# Shaping a nanobody against an oxygenase ferredoxin subunit

The target is a non-heme iron oxygenase ferredoxin subunit from Alphaproteobacteria.

Target sequence: MPWIKTIPTSELGEEGLASAQAGNVWVALYRVDEEYYATSVVCTHGQASLADGYLEGHNIECPLHQGTFDVRTGKPTGAPCTVPVRTFRVRVEDDVILVEVGQGEV

Starting nanobody, numbered sequentially along the chain: QVQLQESGGGLVQAGGSLRLSCAASGYTGIPLAMGWYRQAPGKEREFVAAIFIAGFTIYADSVKGRFTISRDNAKNTVYLQMNSLKPEDTAVYYCAAQLDIFDDALYWGQGTQVTVSS

Modelled complex:
């Protein structure tokens, strides 16, 4: 599974939240404490950007209808979200966030 | 089966502007996302910009402030307004679409050449 460079960790800002492109997929990136996570950028309920939402703890709140997901697992944690969002493995190398994607997604 | 057709490419001097268009056909719905990638000779294809059905946009850092992506849902068409073009923007520009939130596959157009002369 290829690892794709995305953005520097500094681009997540103080809120620990940003969008990025990893090959052919669009992701939201999260910093919680000293750990980094990635999900698909699109909320499975309202199709708004999770990167425009509100991150509190490990919960990302969609900006449209305020449903929430656990960024570690992609599982919904608050109504009205009921369908999981895809997650991706993440690592940091030289202050750049890398995301693991499928070979056809490079 | 969805088909994507790019237009608007060409030769332009540095500092100039071009507007790319991409029309989607063969799909009765509105794609979840449409966008642009580019590939220069000898380089990997790279993301340029995307616009999603809900209206949010994502841009590569190298084009922020110079390129603007937009869409016309009635025509299932996405546009890329490219301003302040630089020689490093020279590439084949490919339209791409994601049809559904549960299908990560991208559908690709044939590409349109953009050449920026110094």
């Amino acid at each position: 599974m290829p690892w794709i460079k995305t953005i520097p960790t500094s681009e997540l800002g103080e809120e620990g939240l940003a969008s990025a492109q990893a090959g052919n997929v669009w992701v939201a990136l999260y910093r919680v404490d000293e750990e980094y996570y990635a999900t698909s950028v699109v909320c499975t309920h309202g199709q708004a950007s999770l990167a425009d939402g509100y991150l509190e703890g490990h919960n990302i709140e969609c900006p449209l209808h305020q449903g929430t997901f656990d960024v570690r697992t992609g599982k919904p944690t608050g109504a009205p979200c009921t369908v999981p969002v895809r997650t991706f493995r993440v690592r940091v190398e030289d202050d750049v966030i890398l995301v693991e994607v499928g070979q056809g997604e490079v | 089966q969805v088909q994507l057709q790019e237009s608007g490419g060409g030769l332009v001097q540095a500092g100039g502007s071009l507007r790319l268009s991409c029309a989607a056909s063969g799909y009765t719905g509105i794609p979840l996302a449409m966008g642009w990638y580019r590939q220069a000779p000898g380089k990997e294809r790279e993301f340029v910009a995307a616009i999603f059905i809900a209206g949010f946009t994502i841009y590569a850092d190298s084009v922020k402030g110079r390129f603007t992506i937009s869409r016309d849902n009635a025509k299932n068409t996405v546009y890329l307004q490219m301003n302040s073009l630089k020689p490093e923007d020279t590439a084949v520009y490919y339209c791409a679409a994601q049809l559904d939130i549960f299908d990560d596959a991208l559908y690709w157009g044939q590409g349109t050449q953009v050449t920026v002369s110094s």

All structures here are computed rather than measured, and each effect on binding reflects how a structure prediction model judges the interface.

## Contacts made by CDR3 and CDR2

The first mutant carries I101F, in the binder's CDR3 loop, where isoleucine rests against target V42 and T44. The modelled interaction gets weaker. The mutant cannot be placed on the target with confidence, so its contacts are unknown, but a broad, rigid ring may fit this spot less well than an aliphatic chain. The starting design remains the incumbent, the best design so far.

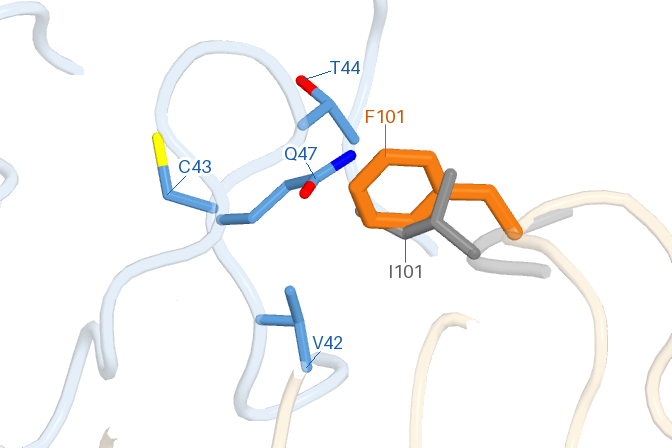
I101F beside target V42, T44 and Q47, with the old side chain in gray, the new one in orange and target residues in blue. Here and below, any dashes link polar atoms that lie close in one sampled model; the text follows the consensus of the predictions, so the two can differ.

One residue along, F102V replaces a binder phenylalanine that touches target V83. The predicted effect is negative, and F102 stays. No reliable arrangement of the complex emerges; valine, although also hydrophobic, may be too short to reach the surface that the ring covers.

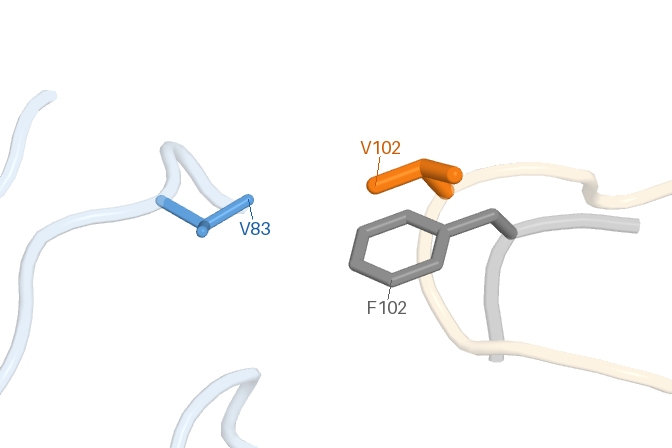
F102V shown with target V83.

In CDR2, binder F52 lies against target W26, V41 and V42. The mutant F52I comes out far behind in the prediction and is dropped. Its position on the target is uncertain. A plausible reading is that the flat phenyl ring spans the tryptophan and both valines in a way that a smaller, branched side chain cannot.

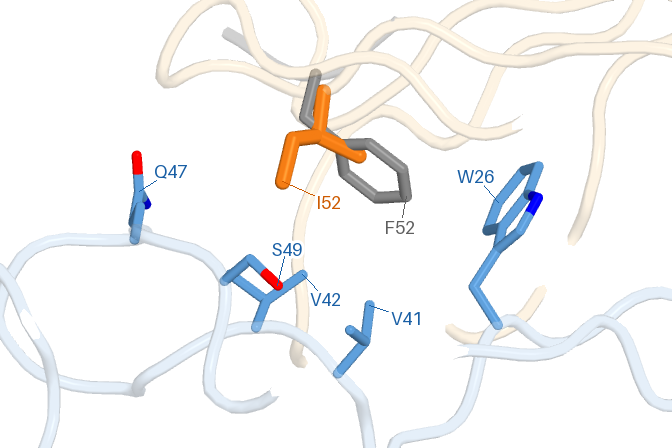
F52I laid onto the earlier design's pose, near target W26, V41 and V42.

Also in CDR2, A54L lengthens an alanine that only grazes target Q47 and A48. This substitution is predicted to improve binding. Leucine makes fuller contact with both residues, probably because it reaches across a gap that a methyl group leaves open. The A54L mutant becomes the incumbent.

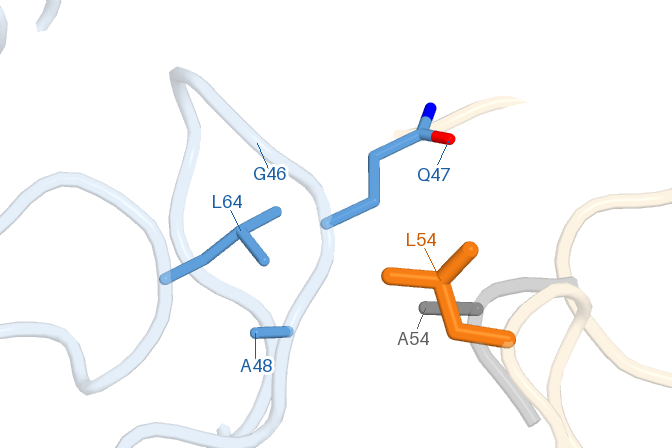
A54L with target G46, Q47, A48 and L64.

I58Y puts a tyrosine at a CDR2 position where the incumbent's isoleucine touches target W26. The modelled interaction gets much weaker, so I58 is kept. The prediction settles on no dependable binding geometry. The larger ring may be hard to accommodate in this version of the binder, though there are no contacts to confirm that.

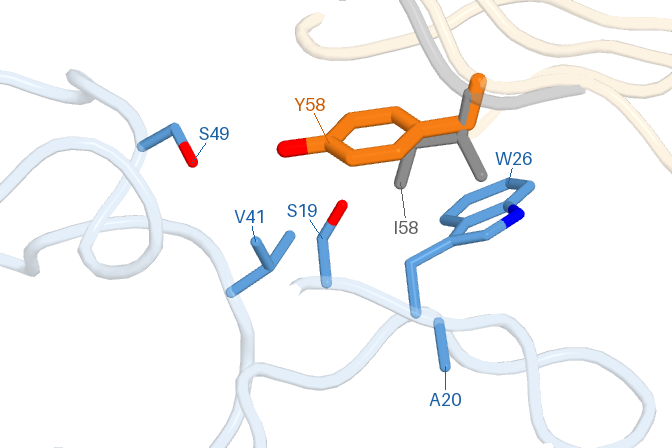
I58Y superimposed on the earlier design's pose, with target S19, W26, V41 and S49.

## CDR1 and the far end of CDR3

Binder L32, in CDR1, leans on target V42 and Q47. Exchanging it for histidine, L32H, has a strongly negative predicted effect, and the incumbent stands. The new contacts cannot be read with confidence. Histidine is flatter and more polar than leucine, and may be a poor partner for a valine and the methylene groups of a glutamine.

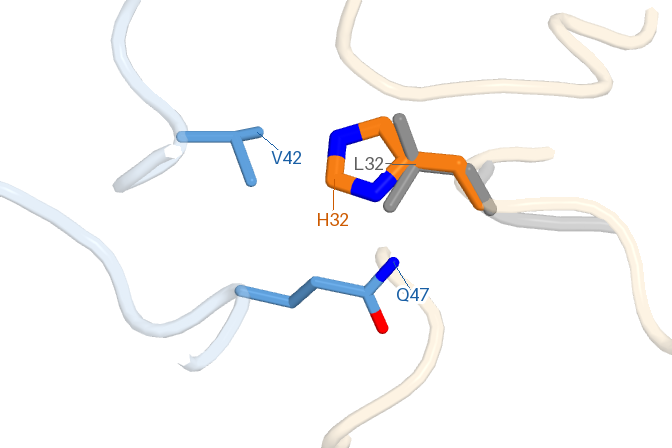
L32H laid onto the earlier design's pose, beside target V42 and Q47.

D104F replaces a CDR3 aspartate that forms a salt bridge with target R86 and also sits near the negative charge of target E105. The mutant comes out ahead in the prediction. Phenylalanine lies against target V25, S40 and R86, and elsewhere binder I58 picks up a contact with target S19. The added packing and the relief of charge repulsion together seem to outweigh the lost salt bridge. The incumbent is now A54L+D104F.

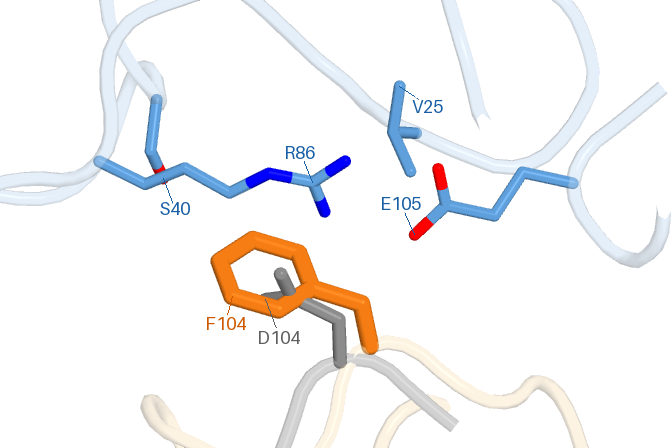
D104F among target V25, S40, R86 and E105.

Back in CDR1, A33R places arginine where the binder's alanine meets target W26. It is predicted to impair binding severely and is not adopted. The complex is too uncertain to inspect, but a long, charged side chain probably finds little room in a space that a methyl group occupies.

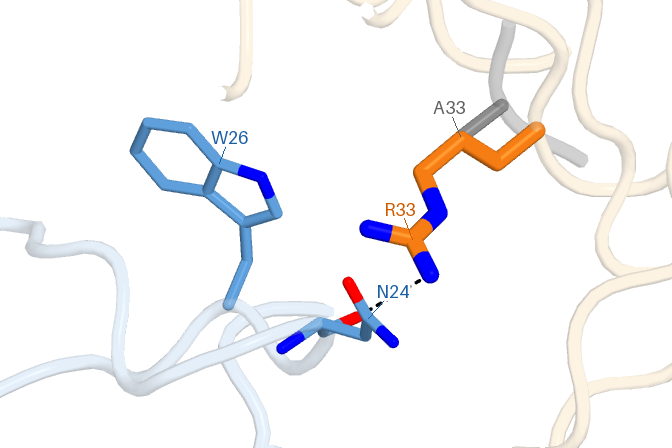
A33R next to target N24 and W26.

The CDR3 substitution L106Y alters a leucine in contact with target N24 and W26. This mutant falls far behind in the prediction, leaving L106 in place. With no trustworthy model of the complex, the reason is a guess: the space beside the target's tryptophan may suit leucine's shape better than a long, rigid phenol.

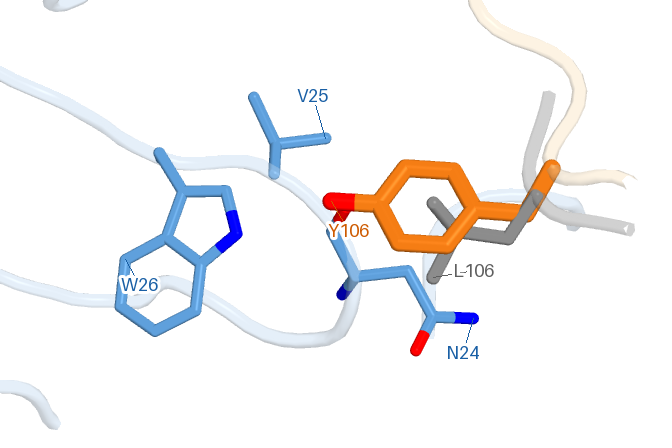
L106Y with target N24, V25 and W26.

## The surfaces near target A48 and R86

Binder F56, in CDR2, covers target V41, A48 and S49. With F56M, the modelled interaction becomes much weaker, and the phenylalanine is retained. The mutant has no well-defined placement. Methionine keeps the hydrophobic character, so the loss may reflect the exchange of a broad, rigid face for a narrow, flexible chain.

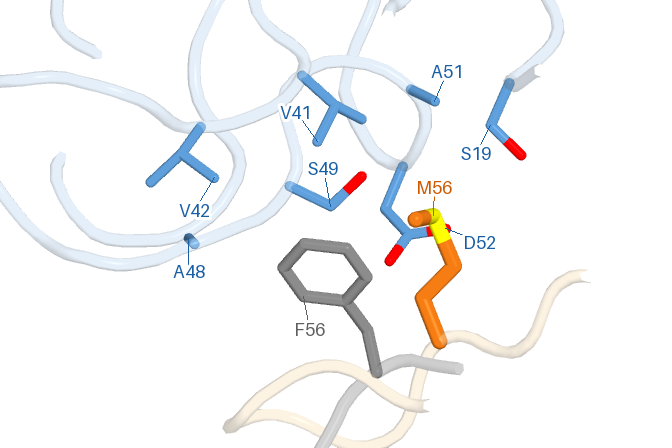
F56M and nearby target residues, including V41, A48 and S49.

L54V shortens the binder leucine introduced earlier, which touches target Q47 and A48. The predicted effect is negative. Valine still reaches Q47 but loses A48. Elsewhere, binder A33 parts from target W26 and binder I58 from target S19, while binder Y37 gains contact with target W26. Since both alanine and valine trail leucine, reach probably matters here, and L54 stays.

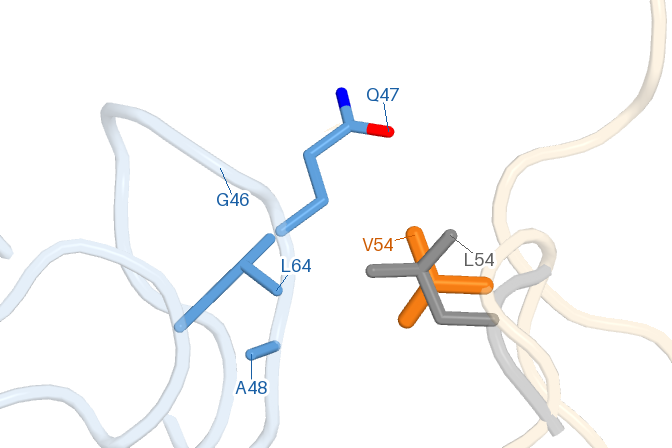
L54V beside target G46, Q47, A48 and L64.

In CDR3, F104P substitutes proline for the ring that lies on target V25, S40 and R86. The mutant comes out far behind in the prediction, and F104 is kept. How it would sit on the target is unresolved. Proline offers neither phenylalanine's surface nor aspartate's salt bridge, and its constrained backbone may also distort the loop.

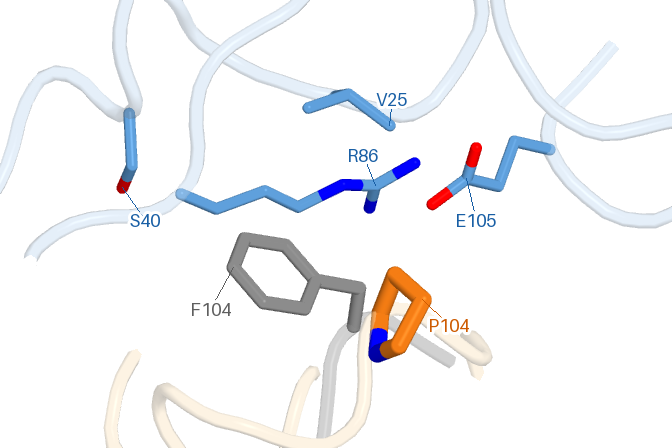
F104P with target V25, S40, R86 and E105.

## Around target W26 and T44

A50V adds two methyl groups to a CDR2 alanine that touches target W26. The modelled interaction gets much stronger. Valine has the same partner, and binder A33 loses its own contact with that tryptophan, so the pattern of contacts does not explain the gain. Valine may simply fill the space against the indole ring more snugly. The incumbent becomes A50V+A54L+D104F.

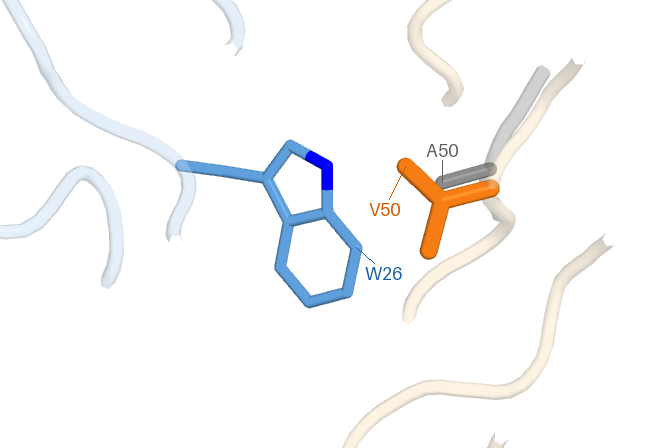
A50V against target W26.

I58Y is now made in this incumbent, where the binder's isoleucine contacts target S19 and W26. The prediction is essentially unchanged. Tyrosine keeps both contacts and adds a hydrogen bond to target S49. In the framework, binder Y37 trades its hydrogen bond to the backbone of target G23 for one to target Q21, and binder R45 loses its bonds to target N24 and the backbone of target V106. These gains and losses may cancel, and I58 stays. The same substitution carries a large predicted penalty before D104F and A50V are present, so its effect depends on the rest of the binder.

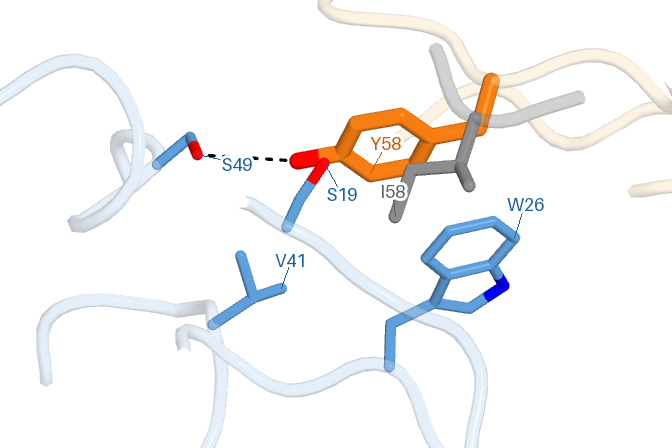
I58Y with target S19, W26, V41 and S49.

I101L moves the branch point of the CDR3 side chain that rests on target V42 and T44. Mutant and incumbent come out about level in the prediction. Leucine touches the same two residues, which suggests that either aliphatic isomer can serve. The incumbent keeps I101.

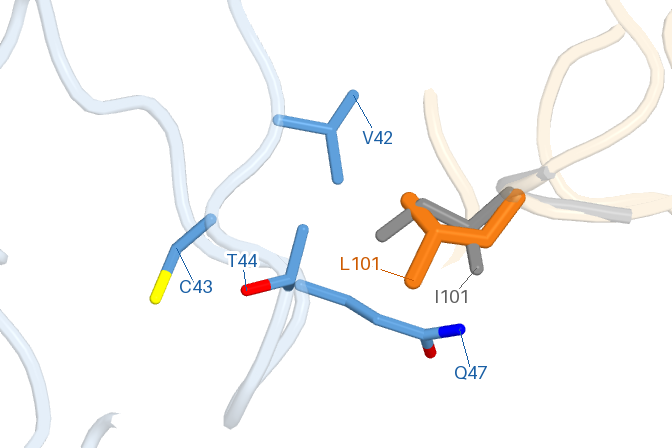
I101L near target V42, C43, T44 and Q47.

Binder V50 sits against target W26, and V50W turns it into a tryptophan too. The predicted effect is strongly negative, so valine remains. No convincing complex is found. Taken together, the three residues tried here suggest a small space that alanine underfills, valine fits and tryptophan overcrowds.

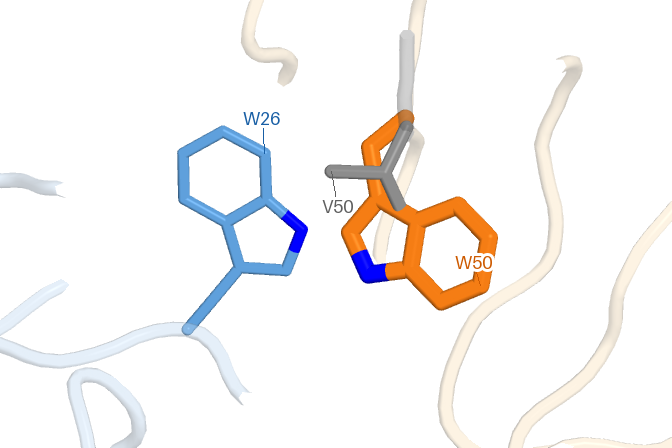
V50W alongside target W26.

L106V trims the CDR3 leucine that meets target N24 and W26. This is predicted to impair binding greatly, and the incumbent is unchanged. The mutant's contacts cannot be assigned reliably. Valine may fall short of the target surface; given the result with tyrosine, the position appears sensitive to size in both directions.

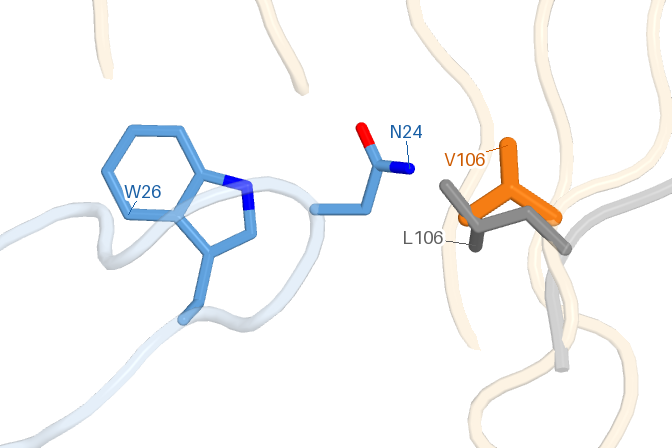
L106V beside target N24 and W26.

I101F is made again, this time in A50V+A54L+D104F, where the isoleucine still lies on target V42 and T44. The modelled interaction gets weaker, and I101 is retained. Here the new contacts can be read: the ring keeps target T44 but touches Q47 instead of V42, and binder R45 loses its hydrogen bonds to target N24 and the V106 backbone. The ring seems not to fit where isoleucine and leucine do, and may shift the binder enough to disturb distant contacts.

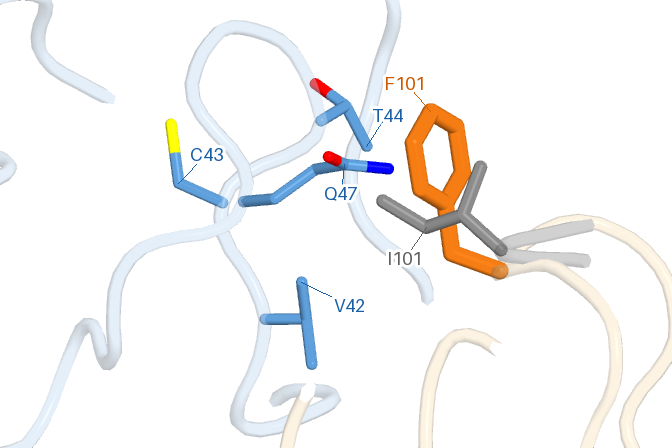
I101F with target V42, C43, T44 and Q47.

L106F exchanges the binder leucine beside target N24 and W26 for phenylalanine. The mutant comes out far behind in the prediction and is set aside. Its binding geometry is in doubt. Because phenylalanine lacks tyrosine's hydroxyl and also fares badly, as does the smaller valine, size and shape are likelier causes than polarity.

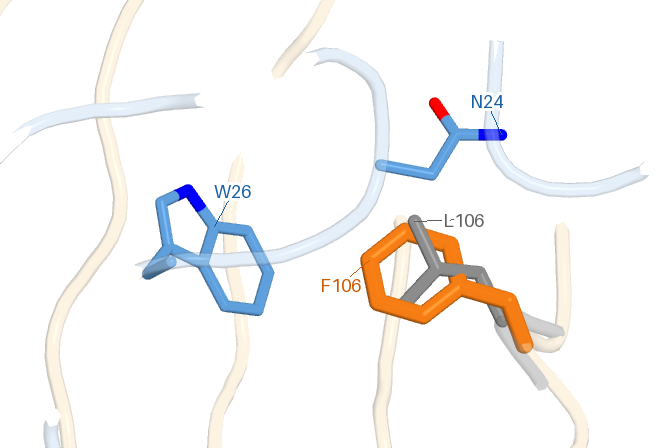
L106F laid onto the earlier design's pose, with target N24 and W26.

## The interface as a whole

The best design overall is A50V+A54L+D104F. It comes out far ahead of the starting nanobody in the prediction, and its interface is modelled with confidence.

Final sequence: QVQLQESGGGLVQAGGSLRLSCAASGYTGIPLAMGWYRQAPGKEREFVAVIFILGFTIYADSVKGRFTISRDNAKNTVYLQMNSLKPEDTAVYYCAAQLDIFDFALYWGQGTQVTVSS

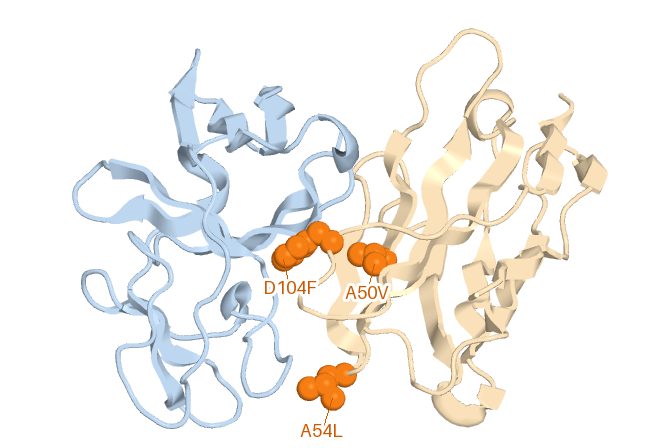
The whole final complex, with the target in pale blue, the binder in pale orange and the side chains of A50V+A54L+D104F as orange spheres.

The predictions favor a closely fitted, largely hydrophobic surface around target W26, formed by binder Y37, F47, V50, F52, I58 and L106. Among the residues tried, they prefer valine at position 50, phenylalanine at 52 and leucine at 106, with a small alanine nearby at 33. Isoleucine is the safer choice at 58, where tyrosine is at best neutral. Binder Y37 and R45 also supply hydrogen bonds to target G23, N24 and V106, although no substitution tests them directly.

Along the target stretch from V41 to S49, the predictions favor leucine at binder position 32, phenylalanine at 56, and isoleucine or leucine at 101. Leucine is preferred to shorter residues at 54, though it is not among the clear contacts in the final model. Near target V83 and R86, phenylalanine is favored at binder positions 102 and 104, in the latter case even at the cost of a salt bridge.

The changes to avoid, on these predictions, are a very large residue at binder position 50 or arginine at 33, histidine at 32, proline at 104, aromatic rings at 101 or 106, shortening of the leucines at 54 or 106, and loss of the rings at 52, 56 or 102. Many of these exchange one hydrophobic residue for another, so what the modelled target favors is a nonpolar side chain whose size and shape match each site.